# Shaping an antibody against a putative anti-sigma-factor antagonist

Our target is a putative anti-sigma-factor antagonist from Megalodesulfovibrio gigas, or possibly one domain of that protein. The site we will look at is mostly helical, with a few loop residues alongside.

Here is the target: MVTHRLVMTENIVAATVSALRQAAEQAMDSGATRLQLDLARVQDLDSVGLSVLIGISMSLQRAGGALELYNVRDEVFDIIHSMRLDKHFQVHRFPTERDATSS

And here is the starting antibody Fv: VH: QVQLVQSGAEVKKPGASVKVSCKASGYTSTYRFIGWFRQAPGQGLEWIGDIALNSGYTNYNEIFKGKATMTADTSTNTAYMELSSLRSEDTAVYYCSRISFIDPEYYWGQGTLVTVSS VL: DIQMTQRPDSLSASVGDRVTMSCKSSQSLQLGDSSINLLTWYQQKPGQPPKLLIYWADNRASGVPDRFSGSGSGTDFTFTISSLQPEDIATYYCQNFLSIPLTFGQGTKVEIK

We number each chain sequentially, without an antibody numbering scheme. Every structure and outcome comes from computation, and none from experiment. Each design adds substitutions to the baseline, meaning the best design so far. At the outset, the model cannot place the antibody on the target with confidence.

## Heavy-chain D103F

The heavy-chain D103F form of the binder is predicted to grip the target less tightly. This trades a negative charge in CDR-H3 for an aromatic ring. Neither version has a reliable pose, so contacts cannot tell us why, and we keep the starting design.

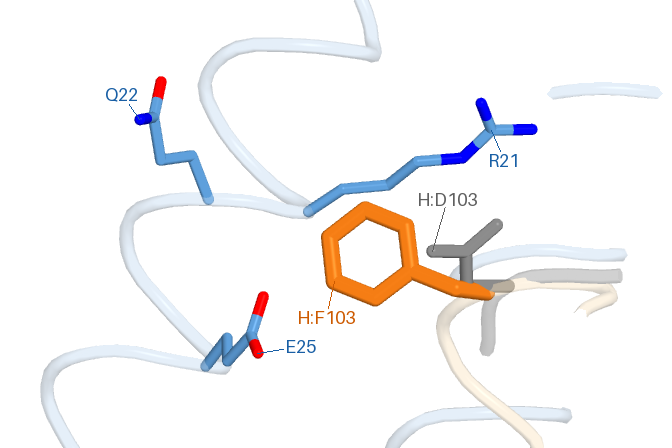
Heavy-chain D103F near target Arg21, Gln22 and Glu25, with the old side chain gray, the new one orange and the target's residues blue. Dashes in these pictures mark polar contacts in a single prediction; some don't hold up in repeat predictions, and the text doesn't count them.

## Heavy-chain Y57R

For the heavy-chain Y57R variant, predicted binding deteriorates. A CDR-H2 aromatic becomes a flexible, positively charged side chain. The placement remains uncertain, which leaves the loss unexplained and the baseline unchanged.

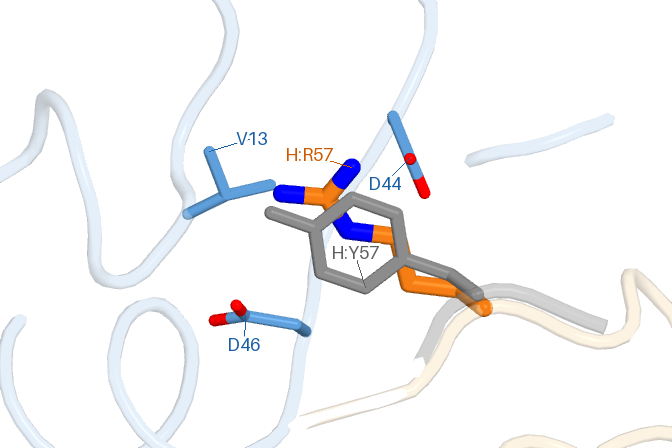
Heavy-chain Y57R near target Val13, Asp44 and Asp46, with the old binder laid onto the new pose.

## Heavy-chain Y31F/Y57L/R98K

Heavy-chain Y31F/Y57L/R98K, compared with the baseline, is predicted to reduce affinity. CDR-H1 loses a hydroxyl, CDR-H2 loses a ring, and CDR-H3 exchanges one positive residue for another. We still have no trustworthy interface to interpret, so we set this aside.

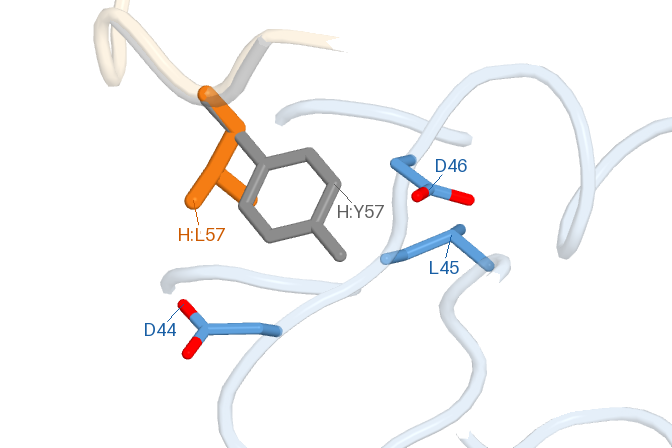
Heavy-chain Y57L near target Asp44, Leu45 and Asp46, with the old binder laid onto the new pose.

## Heavy-chain N54A and light-chain F97L

What is modeled here is heavy-chain N54A with light-chain F97L, and it appears to enhance binding. Now we have a pose we can read. Heavy-chain Ala54, in CDR-H2, brushes target Met28, Asp29 and Gly31, while light-chain Leu97, in CDR-L3, grazes target Met58 and Arg62.

Both side chains are smaller than before, so perhaps they let the loops settle against the helices. We cannot divide the credit, and both enter the baseline.

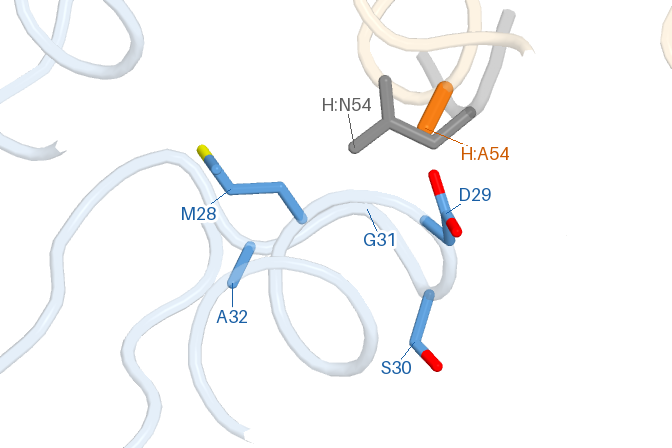
Heavy-chain N54A beside target Met28, Asp29 and Gly31.

## Heavy-chain Y57H and light-chain L31Y

Against the baseline, heavy-chain Y57H with light-chain L31Y likely wins on predicted binding. Heavy-chain His57 keeps the tyrosine's contact with target Ala63 and Gly64 but gives up Arg62. In CDR-L1, light-chain Leu31 already lies against target Ile54, Leu85 and His88, and tyrosine extends that to Met58.

A broad ring plausibly covers this largely hydrophobic patch more fully, although the histidine may contribute too. We carry both forward.

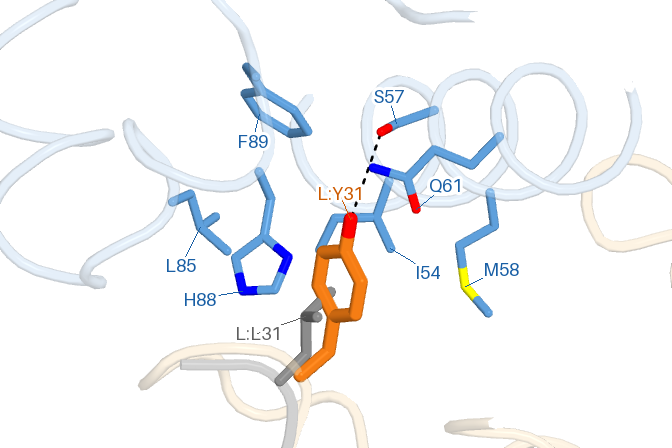
Light-chain L31Y among target Ile54, Met58, Leu85 and His88.

## Light-chain Y31L/G32F

The light-chain Y31L/G32F form is predicted to grip the target far less tightly, and the pose becomes unreliable. In the baseline, light-chain Tyr31 covers its hydrophobic patch while Gly32 skims target Met83, Arg84, Leu85 and His88.

We have already seen a stable pose with leucine at light-chain position 31, so suspicion also falls on phenylalanine, which may crowd the space glycine leaves. We keep neither substitution.

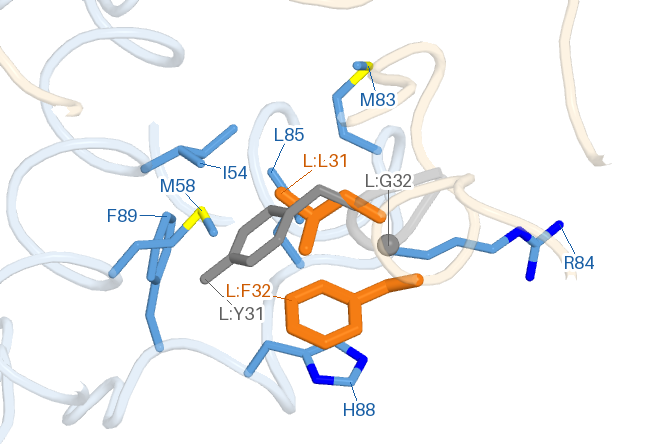
Light-chain Y31L/G32F near target Ile54, Met58, Met83, Leu85 and His88.

## Heavy-chain H57T/F101D

For the heavy-chain H57T/F101D variant, predicted binding deteriorates sharply, leaving no dependable pose. The histidine being replaced rests on target Ala63 and Gly64, and the CDR-H3 phenylalanine lies across target Gly55, Met58 and Arg62.

A glycine in a helix leaves room for a ring to lie close. Aspartate probably fills that space poorly and is costly to bury, even near an arginine, though threonine may share the blame. The baseline stands.

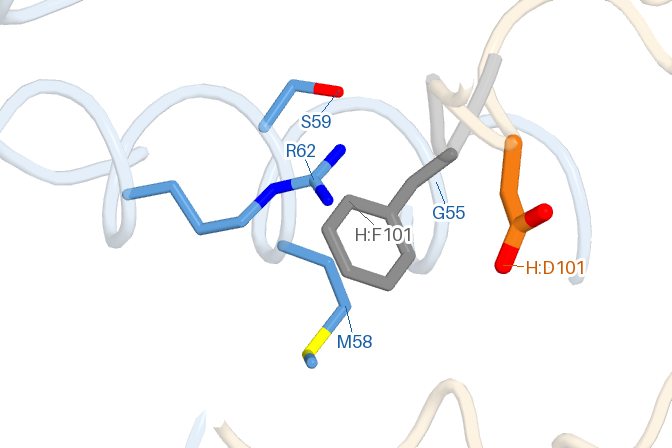
Heavy-chain F101D by target Gly55, Met58, Ser59 and Arg62.

## Light-chain S34L/W56L

Light-chain S34L/W56L, compared with the baseline, is predicted to reduce affinity greatly. Beforehand, light-chain Ser34 lightly meets target Ile54 and Met83, and Trp56 in CDR-L2 sits against target Ser51. Afterward, the model cannot settle on a placement.

Leucine may be too bulky for the serine's spot, too small to replace the tryptophan's flat face, or both. We drop the pair.

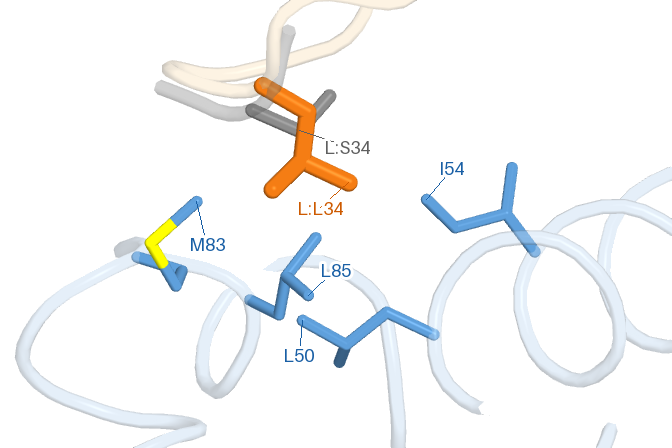
Light-chain S34L near target Leu50, Ile54, Met83 and Leu85.

## Heavy-chain H57I and light-chain Y31L

Next we model heavy-chain H57I with light-chain Y31L, and it appears to impair binding severely. The pose is no longer credible. These substitutions remove the ring beside target Ala63 and Gly64 and the ring over target Ile54, Met58, Leu85 and His88.

Both replacements are hydrophobic, which suggests that shape or polar groups matter as well as greasiness. We stay with the baseline.

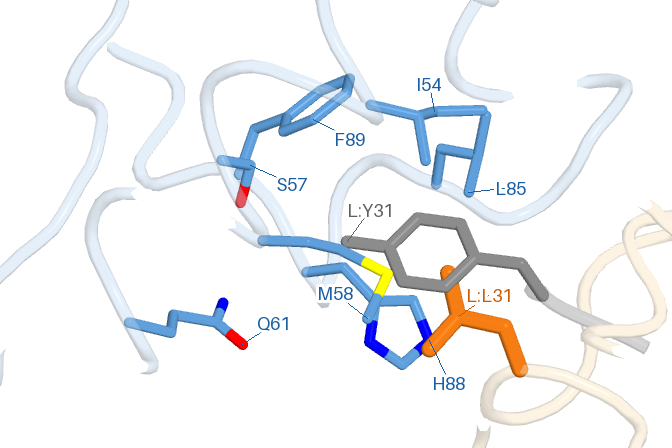
Light-chain Y31L facing target Ile54, Met58, Leu85 and His88.

## Heavy-chain Y31N

Against the baseline, heavy-chain Y31N likely ties on predicted binding. Notice that we are now in CDR-H1. This tyrosine leans on target Glu25, Met28 and Asp29, and its backbone hydrogen-bonds to Asp29. Asparagine makes no lasting contact.

So a residue can look well engaged and still seem dispensable. With nothing gained, the tyrosine stays.

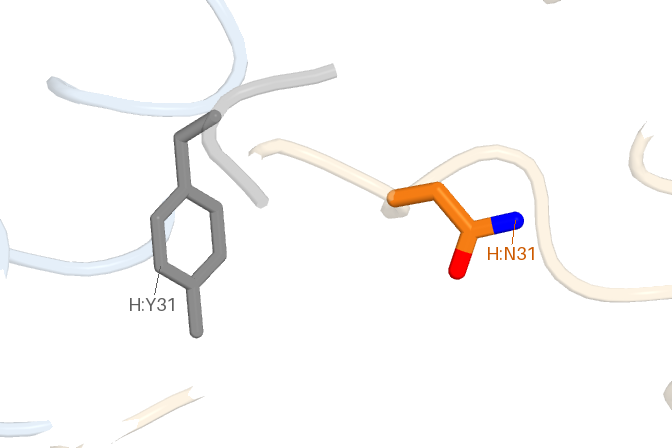
Heavy-chain Y31N with the old binder laid onto the new pose, and no target residue close enough to draw.

## Heavy-chain Y31H and light-chain Y31N

The form with heavy-chain Y31H and light-chain Y31N is predicted to grip the target much less tightly, and its placement is uncertain. The heavy-chain tyrosine, near target Asp29, has just proved replaceable in the model. That points toward the light chain, where a short, polar asparagine would cover target Ile54, Met58 and Leu85 poorly. Neither substitution is tested alone, and neither is kept.

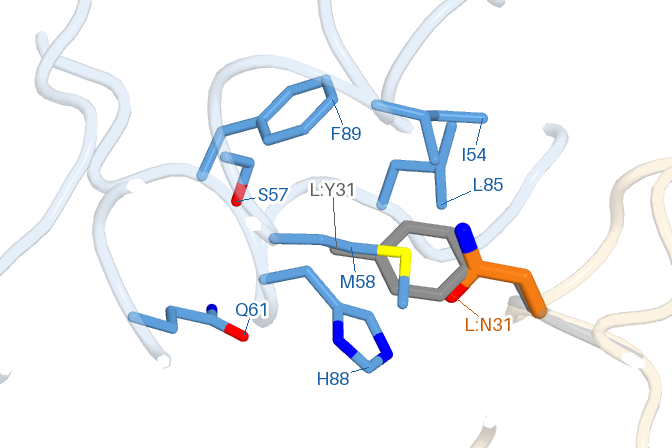
Light-chain Y31N near target Ile54, Met58, Leu85 and His88, with the variant laid onto the earlier design's pose.

## Heavy-chain T30I and light-chain Y31R

For the variant with heavy-chain T30I and light-chain Y31R, predicted binding deteriorates, although the pose survives. Heavy-chain Thr30 has a backbone hydrogen bond to target Asp29, which dwindles to a glancing contact with isoleucine. Light-chain Arg31 still reaches target Ile54, Leu85 and His88, but misses Met58.

Arginine's long stem may partly stand in for the ring. Either loss could explain the result, and the baseline holds.

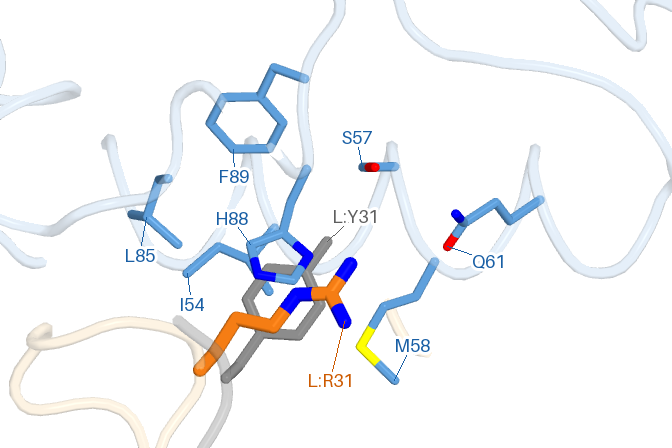
Light-chain Y31R among target Ile54, Met58, Leu85 and His88.

## Light-chain I100L

Light-chain I100L, compared with the baseline, is predicted to enhance affinity. In CDR-L3, isoleucine only grazes target Arg62, whereas leucine nestles against it.

Here we can credit a single substitution. The two residues are isomers, so moving the branch farther from the backbone presumably improves the fit against the arginine. Leucine joins the baseline.

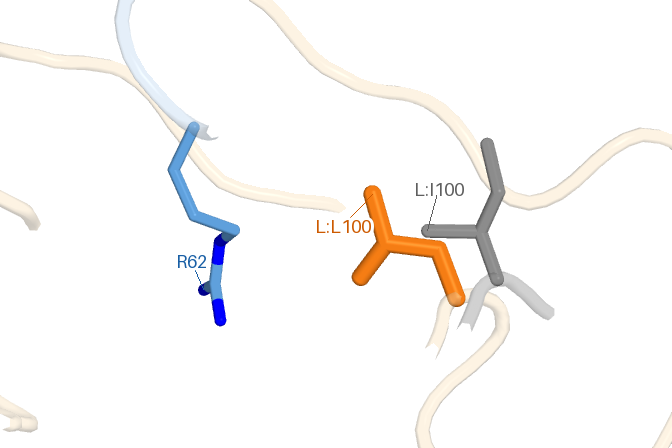
Light-chain I100L beside target Arg62.

## Heavy-chain H57L/N59W

What we model now is heavy-chain H57L/N59W, and it appears to impair binding badly, with no reliable pose left. In the baseline, heavy-chain His57 contacts target Ala63 and Gly64, and Asn59 hydrogen-bonds to the backbone of target Arg62.

Exposed backbone near a helix end suits compact polar partners. Leucine cannot hydrogen-bond through its side chain, and tryptophan may simply be too large. We discard both.

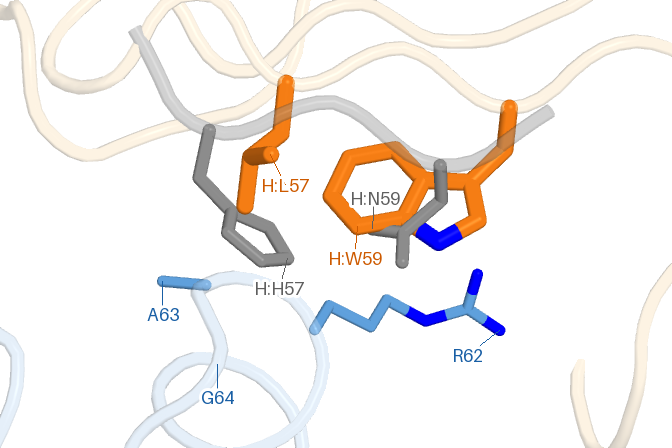
Heavy-chain H57L/N59W near target Arg62, Ala63 and Gly64.

## Heavy-chain R32T and light-chain Y31L/S34L

Against the baseline, heavy-chain R32T with light-chain Y31L/S34L likely loses on predicted binding by a wide margin. Again the placement becomes doubtful.

Consider what is removed. Heavy-chain Arg32 lies on target Met28 and forms a salt bridge with Asp29. Light-chain Tyr31, besides covering its patch, now hydrogen-bonds to target Ser57, which leucine cannot do. Light-chain Ser34 skirts target Leu50, Ile54, Met83 and Leu85, where added bulk may not fit. Any of these could matter, and we keep the baseline.

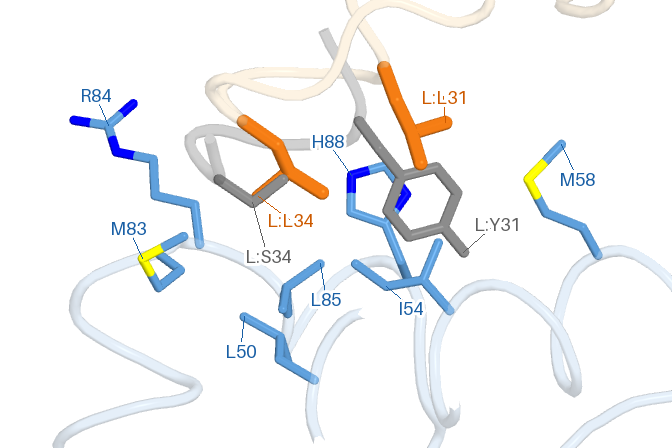
Light-chain Y31L/S34L near target Leu50, Ile54, Met58, Met83 and Leu85.

## Heavy-chain Y31G/A52Q

The heavy-chain Y31G/A52Q form is predicted to grip the target more tightly. In this baseline, heavy-chain Tyr31 only brushes target Asp29, and glycine instead makes a backbone hydrogen bond to it. In CDR-H2, Ala52 has no persistent contact, while glutamine just reaches target Met28, Thr33 and Ala63. Meanwhile, heavy-chain His57 slips away from target Gly64.

Glycine's flexibility may help the backbone approach the aspartate, but the longer glutamine could also help. Both go forward.

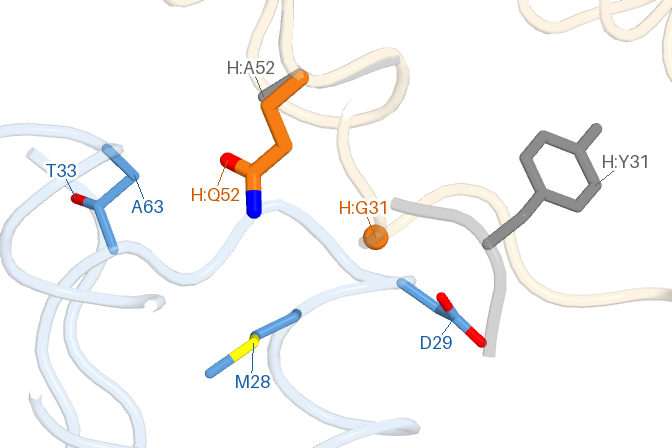
Heavy-chain Y31G/A52Q near target Met28, Asp29, Thr33 and Ala63, with the old binder laid onto the new pose.

## Heavy-chain D103F/P104N and light-chain D58S

For the variant with heavy-chain D103F/P104N and light-chain D58S, predicted binding improves. Heavy-chain Asp103 sits close to target Glu25, negative beside negative. Phenylalanine removes that pairing and lies against target Arg21, Gln22 and Glu25. The other two positions make no lasting target contact before or after.

The surroundings adjust too. Heavy-chain Tyr27 gains a hydrogen bond to target Glu25, and the heavy-chain Ile102 backbone gains one to Arg21, while that residue stops packing against Glu25. Light-chain Trp56 picks up target Ile54, and light-chain Tyr31 lets go of Met58.

D103F offers the most direct explanation, though its companions may act indirectly. Remember that it lowered predicted binding in the starting design, so its value seems to depend on the surrounding sequence and pose. We keep all three.

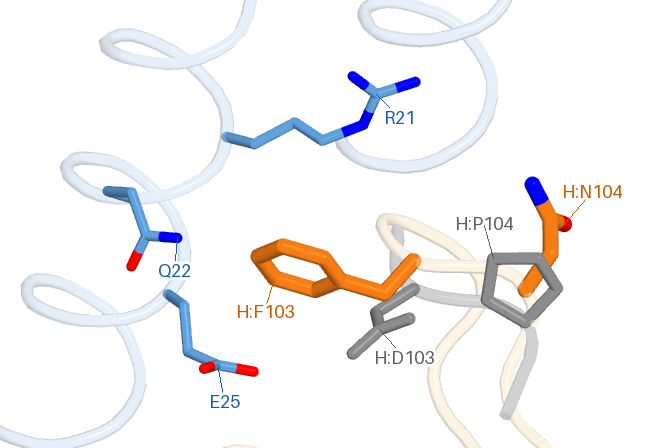
Heavy-chain D103F/P104N near target Arg21, Gln22 and Glu25.

## What the predictions favor

That last design is our best overall, with a confidently modeled interface and far better predicted binding than the start.

Here is its sequence: VH: QVQLVQSGAEVKKPGASVKVSCKASGYTSTGRFIGWFRQAPGQGLEWIGDIQLASGHTNYNEIFKGKATMTADTSTNTAYMELSSLRSEDTAVYYCSRISFIFNEYYWGQGTLVTVSS VL: DIQMTQRPDSLSASVGDRVTMSCKSSQSLQYGDSSINLLTWYQQKPGQPPKLLIYWASNRASGVPDRFSGSGSGTDFTFTISSLQPEDIATYYCQNLLSLPLTFGQGTKVEIK

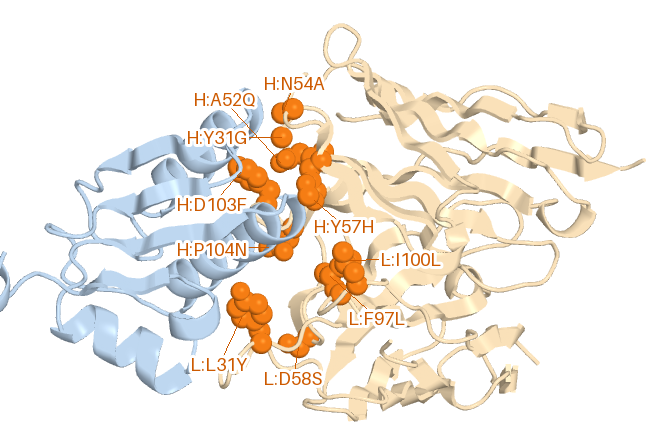
The whole final complex, with the target pale blue, the binder pale orange and side chains that differ from the start as orange spheres.

So what does this target want? Across target Ile54, Gly55, Met58 and Leu85, the predictions favor broad rings, supplied by heavy-chain Phe101 and light-chain Tyr31 and Trp56, with light-chain Leu97 alongside. Target Arg62 takes packing from light-chain Leu100 and heavy-chain Phe33, a salt bridge from heavy-chain Asp50, and backbone hydrogen bonds from heavy-chain His57 and Asn59.

Along the target's acidic stretch, the models favor CDR-H1 backbone hydrogen bonds to Asp29, a positive heavy-chain Arg32 that now pairs with Glu25, and hydrophobic heavy-chain Ile102 and Phe103 against Arg21. At the other edge, light-chain Asp33 pairs with target Arg84.

The predictions argue against negative charge beside target Glu25, bulk at light-chain positions 32 and 34, and stripping away the central rings or the polar CDR-H2 contacts. Those warnings come from combined substitutions, so treat them as inferences to test.